The chromosome segregation ATPase from Moritella presents a binder with a mixed chemical surface. Along a largely helical site, methionine, valine, isoleucine and aromatic side chains lie among serine, glutamine and charged groups. A binder has to cover the greasy parts while giving the polar ones either a partner or access to water.

The target sequence is: MTIIEIERIFLDFSNQLELLKEKYPNPEMVQHINNLMTDTQIIKLKVMRLDSVQEQDKLDLSCSVSNHIAKLQKQITALKQSFEVITFEA

The starting design, a helical minibinder of 86 residues, is: MTEAEEENRILRINLRYILEVFEKRAKKAGGERRRRLEEYIRVIKEALASDDPVKEFGRLLRELVKKSPQFRQMLKFLENNFSVPN

Backbone model:
Amino acid sequence: MTIIEIERIFLDFSNQLELLKEKYPNPEMVQHINNLMTDTQIIKLKVMRLDSVQEQDKLDLSCSVSNHIAKLQKQITALKQSFEVITFEA
Amino acid sequence: MTEAEEENRILRINLRYILEVFEKRAKKAGGERRRRLEEYIRVIKEALASDDPVKEFGRLLRELVKKSPQFRQMLKFLENNFSVPN
Repeated sequence: MTIIEIERIFLDFSNQLELLKEKYPNPEMVQHINNLMTDTQIIKLKVMRLDSVQEQDKLDLSCSVSNHIAKLQKQITALKQSFEVITFEA
Repeated sequence: MTEAEEENRILRINLRYILEVFEKRAKKAGGERRRRLEEYIRVIKEALASDDPVKEFGRLLRELVKKSPQFRQMLKFLENNFSVPN
């Protein structure tokens, strides 16, 4: 996965999170979404380090990035589906 | 923190928000809509009181769906996003 592809993924995550923040006006949910936006930035910083770490550490860092992306996607999906549940039971 | 502990924390955040919304709607609702909302509220509160809300909410929703298929959407939300024990 290239740096450009990863940057596109995180732009997409950031855009989805901004839209979700508009839909969830309560402070606890807004704080949760802000924490996820911080996670997006942390992942970007990890990706930027991939070229600067020693070869023996690249696999561990790459696995950490992949795991973090998967967890973040899962949490974004949960937020979207929470909104769908609330809308369905309207 | 374990994966299970993290999932339980995330579910509590989602359930507190859903609870707040459903409690407000139940105050304005009547009839069958109010009874349905009150059943969601009861089950959500029981899950939030548990040490393992993923497990407890799953158990309660699976029993509830047997009697009332309209609750299936909430069970799908849980099963799609959390590792619910069988």

All structures and binding outcomes here come from computation, and none from measurement. Each mutant is made from the best design so far, called the template, and compared with it. Replacements are always in the binder, and target residues are identified as such.

We begin with Y17F in helix 1, where the tyrosine rests against target Y24, N26, M29 and I86. Following Y17F, the binder is predicted to bind more tightly. Phenylalanine keeps those neighbors and adds target F83, while binder E20 gains a hydrogen bond to target N26. The likely lesson is that this mostly nonpolar pocket suits a ring with no hydroxyl to bury. This mutant becomes the template.

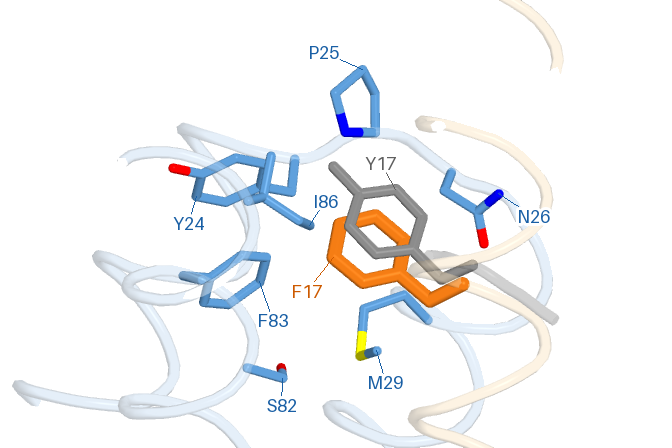
Y17F, with the old side chain in gray, the new one in orange, and target residues including Y24, M29, F83 and I86 in blue. The close-ups each come from a single predicted structure, whose polar contacts are dashed; the text goes by what most predictions agree on, which may be fewer bonds.

In E20S+Q73E, the old glutamate is hydrogen-bonded to target N26, and the old glutamine, in helix 4, lies against target F88. The variant is expected to leave the binder better able to bind. S20 only grazes N26, and E73 still meets F88, while binder I18 picks up target V85. Neither replacement can be credited alone, and both enter the template.

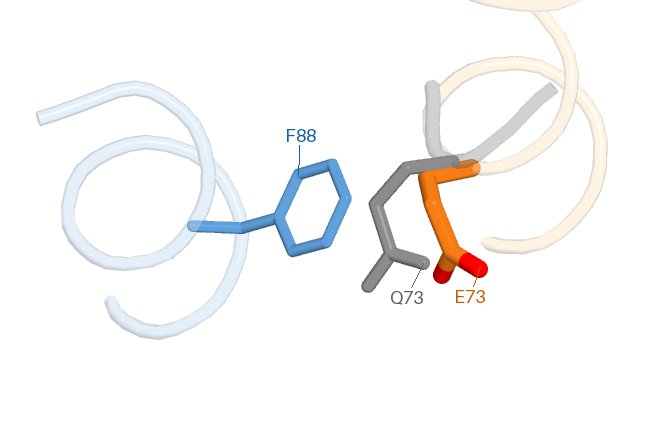
Q73E beside target F88.

V21I+A49K alters a helix 1 valine that touches target Y24 and I86, and a helix 2 alanine with no lasting target contact. The modelled affinity conferred by the pair trails that of the template. I21 keeps I86 but loses Y24, and K49 finds no partner. The extra methyl group may fit poorly, though the lysine could also contribute. Neither is kept.

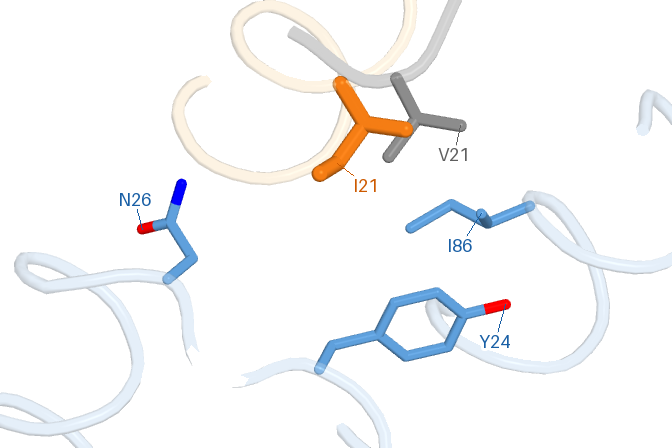
V21I with target Y24, N26 and I86.

R16H replaces a helix 1 arginine that forms a salt bridge with target E28. Introduce it and what you get is a predicted decline in binding. Histidine makes no stable contact, probably because it is too short and too seldom charged to pair with the glutamate. R16 stays.

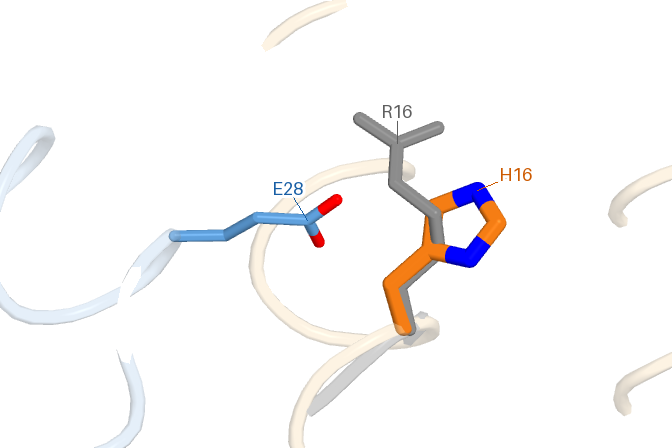
R16H near target E28.

E6P+E73G removes a helix 1 glutamate that brushes target Q75 and a helix 4 glutamate that leans on target F88. Following these replacements, the binder is expected to bind far less tightly. Neither new residue holds a target contact. Proline lacks the backbone NH that a helix relies on, and glycine is very flexible, so either could weaken its helix, beyond the loss of F88 packing. The template stands.

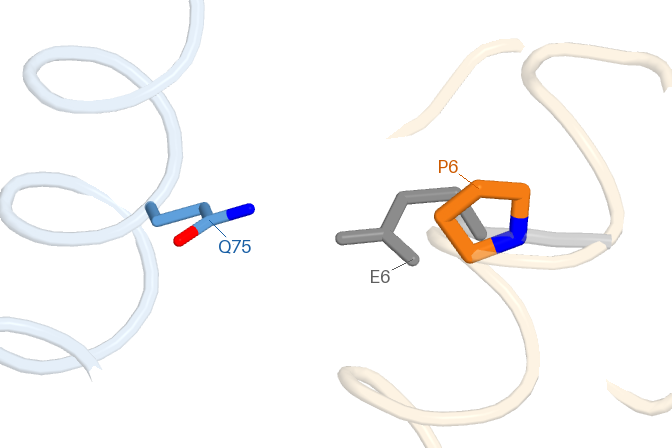
E6P near target Q75.

V21F puts an aromatic ring in place of the valine against target Y24 and I86. In the model, this variant leaves the binder much less able to bind. The ring reaches the same residues, but binder N14 and I18 lose their packing on target S82 and V85, and binder R25 loses its hydrogen bond to the target I86 backbone. The bulk seems to disturb how helix 1 is seated, and it is dropped.

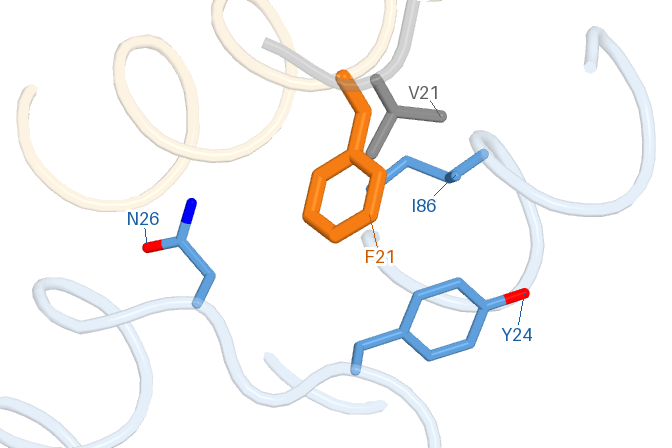
V21F with target Y24, N26 and I86.

V21M tries a long, flexible chain at that same valine beside target Y24 and I86. The computed affinity falls far below the template's. Methionine touches only I86, and binder N14 and I18 again lose packing. Every larger residue tried here has come out behind, which suggests a space sized for valine, and V21 remains.

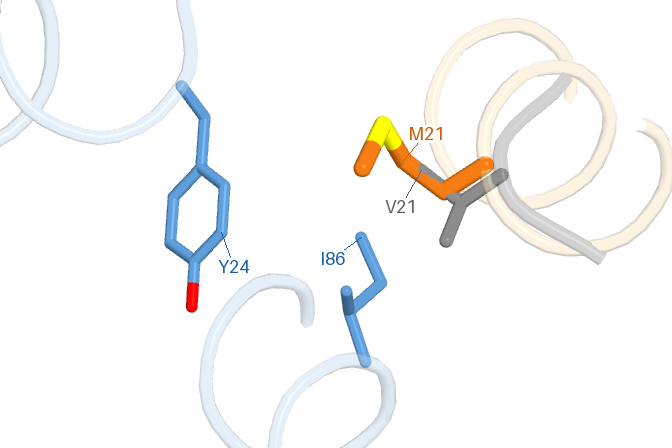
V21M with target Y24 and I86.

I13M changes a helix 1 isoleucine that sits against target H32. Introduce it and predicted binding declines. Methionine also meets H32, so the contacts offer no explanation, though a more flexible chain may cost more to hold still. I13 is retained.

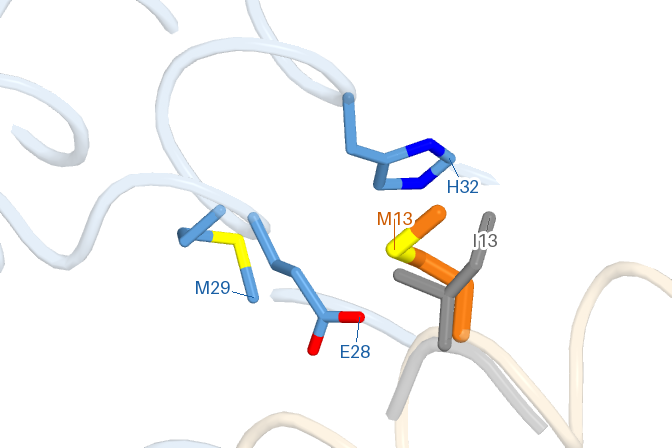
I13M with target E28, M29 and H32.

L37Y acts on a helix 2 leucine that has no consistent contact with the target. Following L37Y, the binder is predicted to hold the target more tightly. Tyrosine makes a hydrogen bond to the backbone of target E89, while binder R25 gives up its own bond to that backbone and binder I18 loses target V85. A longer side chain tipped with a hydroxyl apparently bridges a gap that leucine cannot. Y37 joins the template.

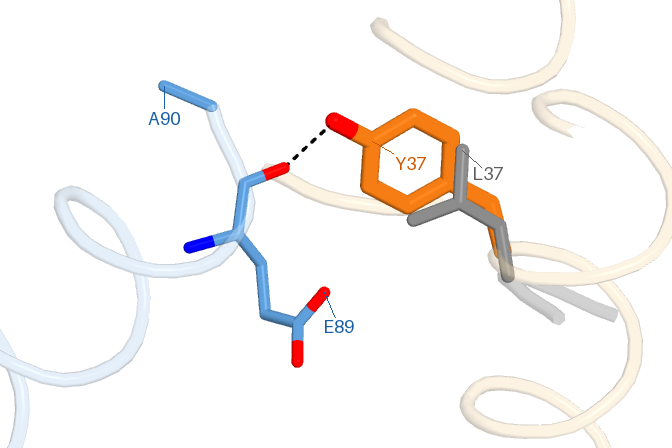
L37Y with target E89 and A90.

F17Y restores the hydroxyl to the ring lying among target Y24, N26, M29, F83 and I86. This variant is expected to leave the binder less able to bind. The F83 contact disappears, as does binder N14's packing on target S82. The reversal supports the inference that the pocket prefers a plain ring, and F17 stays.

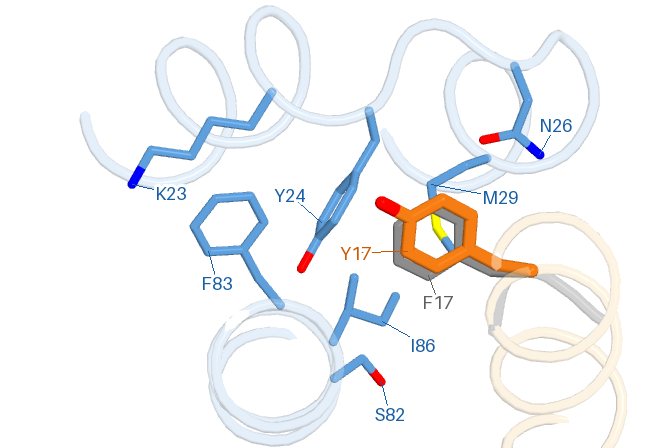
F17Y among target residues including Y24, N26, M29, F83 and I86.

N80Q+N81L changes adjacent asparagines in helix 4. Binder N80 skims target Q81, while binder N81 rests on target A78 and hydrogen-bonds to both its backbone and target Q81. The predicted affinity conferred by the pair trails the template's. Q80 has no settled contact, L81 lies against target Q81 and E84, and binder E7 loses its salt bridge to target K74. Leucine's side chain cannot hydrogen-bond, which may let the binder shift, although the replacements are not tested separately. Both are discarded.

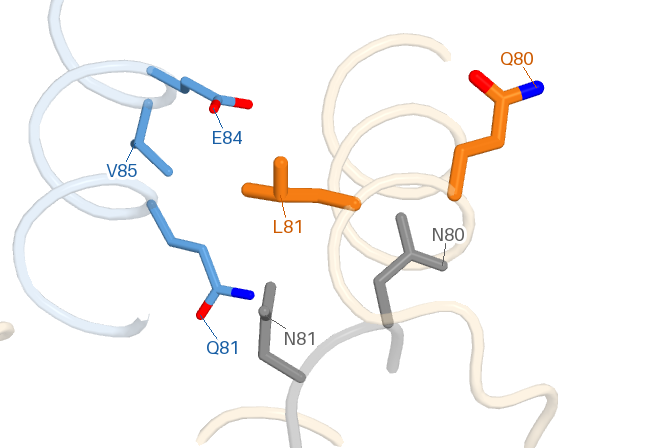
N80Q+N81L with target Q81, E84 and V85, the old binder laid onto the new pose.

F82Y adds a hydroxyl to a loop phenylalanine that scarcely reaches target A78. What you get is a decline in computed binding. Tyrosine is just as marginal a contact, and binder F77 loses its packing on A78, hinting at a small rearrangement nearby. The template keeps F82.

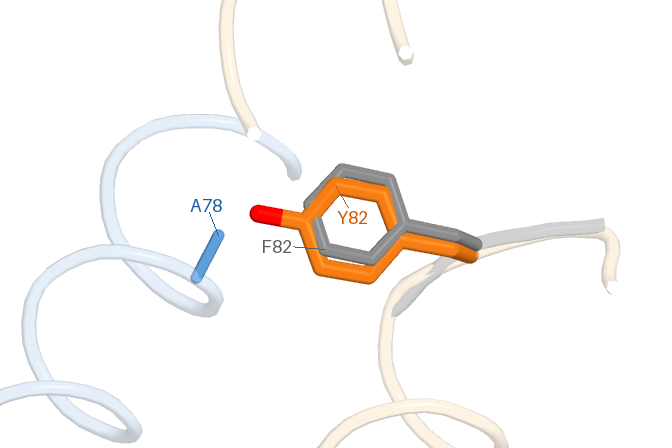
F82Y near target A78.

N14H replaces a helix 1 asparagine that touches target S82 and hydrogen-bonds to it. Following N14H, the binder is modelled as binding more tightly. Histidine preserves both interactions and also reaches target M29, A78 and L79. Binder I13 gains target E28 and M29, although some other contacts lapse, including binder R9's hydrogen bond to target Q75. A flat, polar ring plausibly fills more of this space while still satisfying the serine. H14 is carried forward.

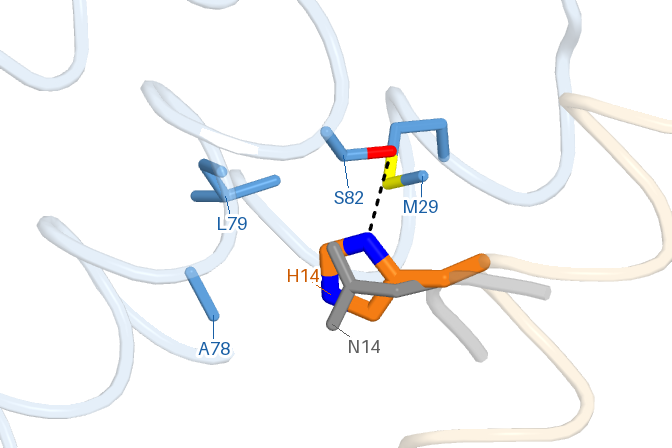
N14H with target M29, A78, L79 and S82.

H14R exchanges that ring, set among target M29, A78, L79 and S82, for a long cation. The variant is predicted to leave the binder far less able to bind. Arginine hydrogen-bonds to S82 and the A78 backbone but loses M29 and L79. In helix 4, binder E73 parts from target F88, and binder F77 from target Q81 and S82. An added hydrogen bond apparently cannot repay the lost packing, so H14 stays.

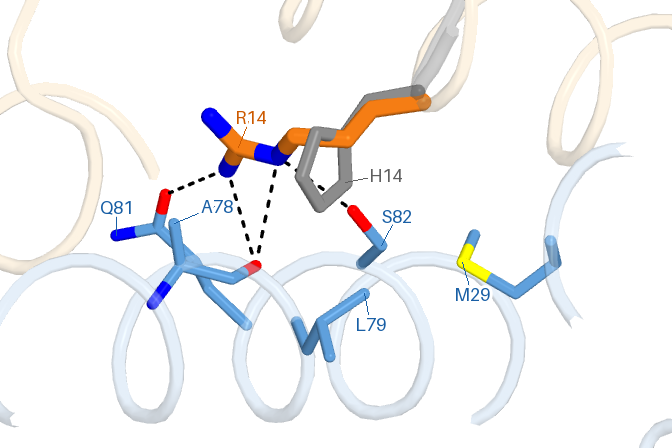
H14R with target M29, A78, L79, Q81 and S82.

S83T modifies a loop serine with no regular target partner. The computed affinity it confers roughly equals the template's. Threonine just brushes target K74, and binder I10 gains target H32, without evident benefit. The position is probably too peripheral for a methyl group to matter, and the template is unchanged.

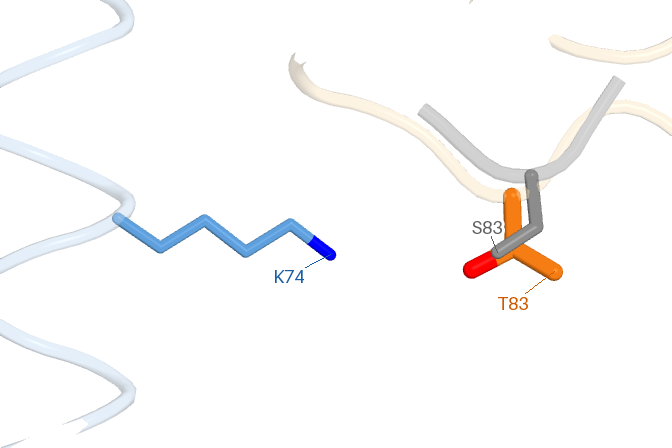
S83T near target K74.

I13L moves the branch point of the isoleucine now touching target E28, M29 and H32. Introduce it and you get essentially no shift in predicted binding. Leucine keeps E28 and H32 but loses M29. Set beside the methionine result, this suggests that either branched side chain serves here, and I13 is left in place.

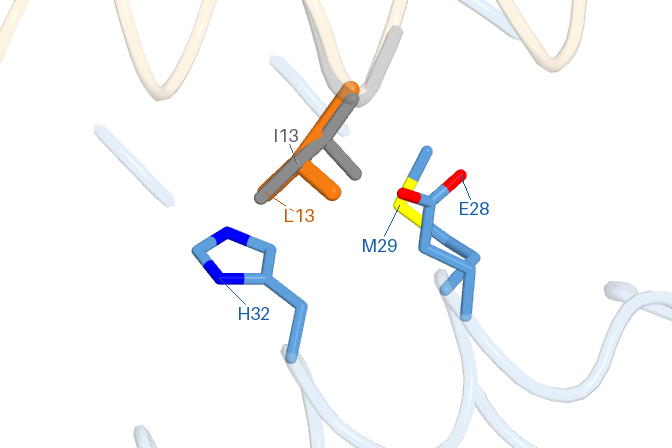
I13L with target E28, M29 and H32.

R9K+V65E alters an arginine in helix 1 and a valine in helix 3, neither of which steadily engages the target in this template. Following these replacements, the binder is expected to bind less tightly. The new residues also lack target partners, but binder M74 loses target V85. Any effect is presumably indirect, perhaps through the binder's own packing, and cannot be assigned to either replacement. Neither is adopted.

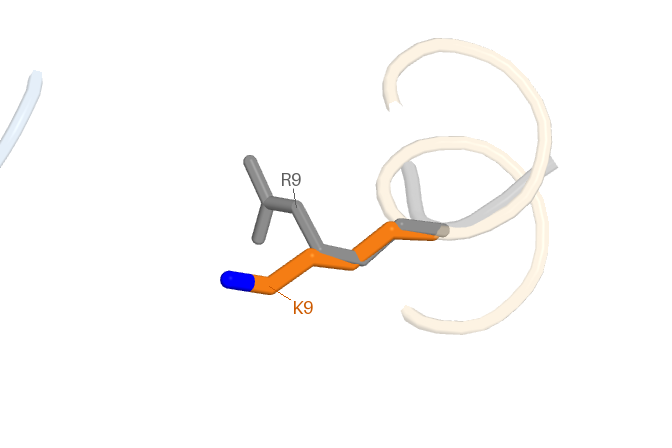
R9K, with no target residue close enough to draw.

F77M removes a helix 4 ring that lies across target Q81, S82 and V85. In the model, this variant leaves the binder less able to bind. Methionine settles against target E84 and F88 instead, and new packing by binder F17 and I18 does not make up the difference. The broad ring probably covers this stretch of target helix better than a narrow chain, and F77 is kept.

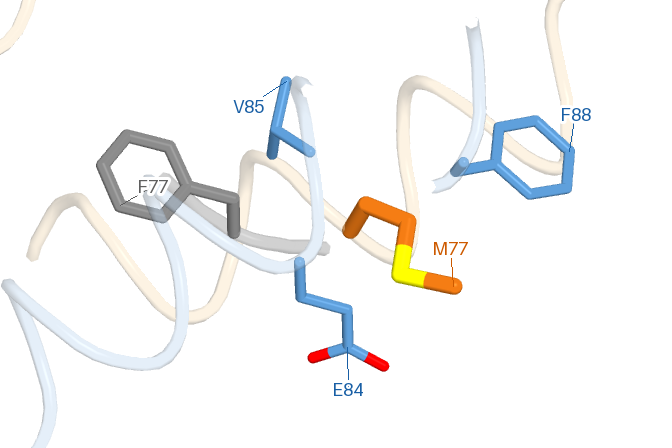
F77M with target E84, V85 and F88, the old binder laid onto the new pose.

I18L reshapes a helix 1 isoleucine resting on target I86. The predicted affinity it confers about matches the template's. Leucine only skims target S82 and I86, and binder F22 loses I86, but binder R25 gains packing there and a hydrogen bond to the target E89 backbone. These changes may cancel out, and I18 stays.

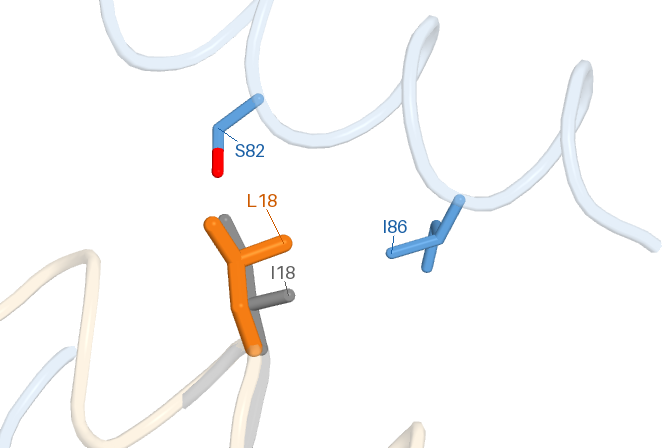
I18L with target S82 and I86.

The best design overall is N14H+Y17F+E20S+L37Y+Q73E. It is predicted to bind far better than the starting design, and its interface is modelled with confidence.

Its sequence is: MTEAEEENRILRIHLRFILSVFEKRAKKAGGERRRRYEEYIRVIKEALASDDPVKEFGRLLRELVKKSPQFREMLKFLENNFSVPN

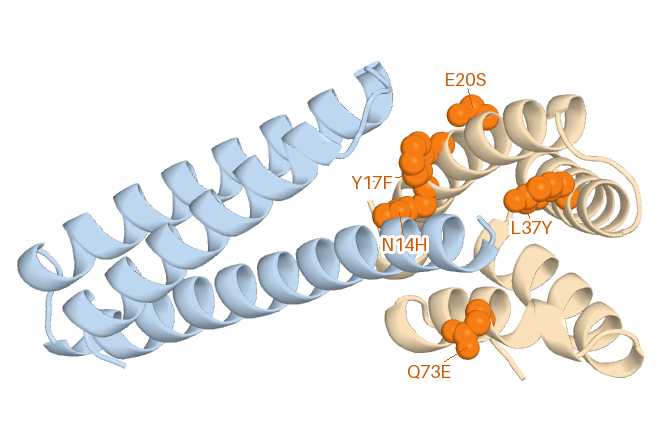
The final complex, with the target in pale blue, the binder in pale orange, and side chains that differ from the start as orange spheres.

The predictions favor a binder whose helix 1 closely matches the target's shape. They prefer a plain aromatic ring at position 17, in the pocket around target Y24, M29 and I86, and histidine at 14, which combines packing with a hydrogen bond to target S82. They also favor a compact valine at 21, arginine at 16 opposite target E28, and isoleucine or leucine at 13 and 18.

On helix 2, tyrosine is favored at 37, where it joins binder R36 and Y40 around target E89. On helix 4, the best model places an aromatic ring at 77 over target Q81, S82 and V85, and a hydrogen-bonding asparagine at 81. Binder S20 and E73 are supported only as a pair.

The predictions argue against extra bulk at 21, a hydroxyl on the ring at 17 or 82, arginine at 14, histidine at 16, and methionine at 13 or 77. Proline and glycine in the contacting helices, tried only together, also look costly. At this site, a side chain seems to do best when it adds contact while leaving the surrounding helices well seated.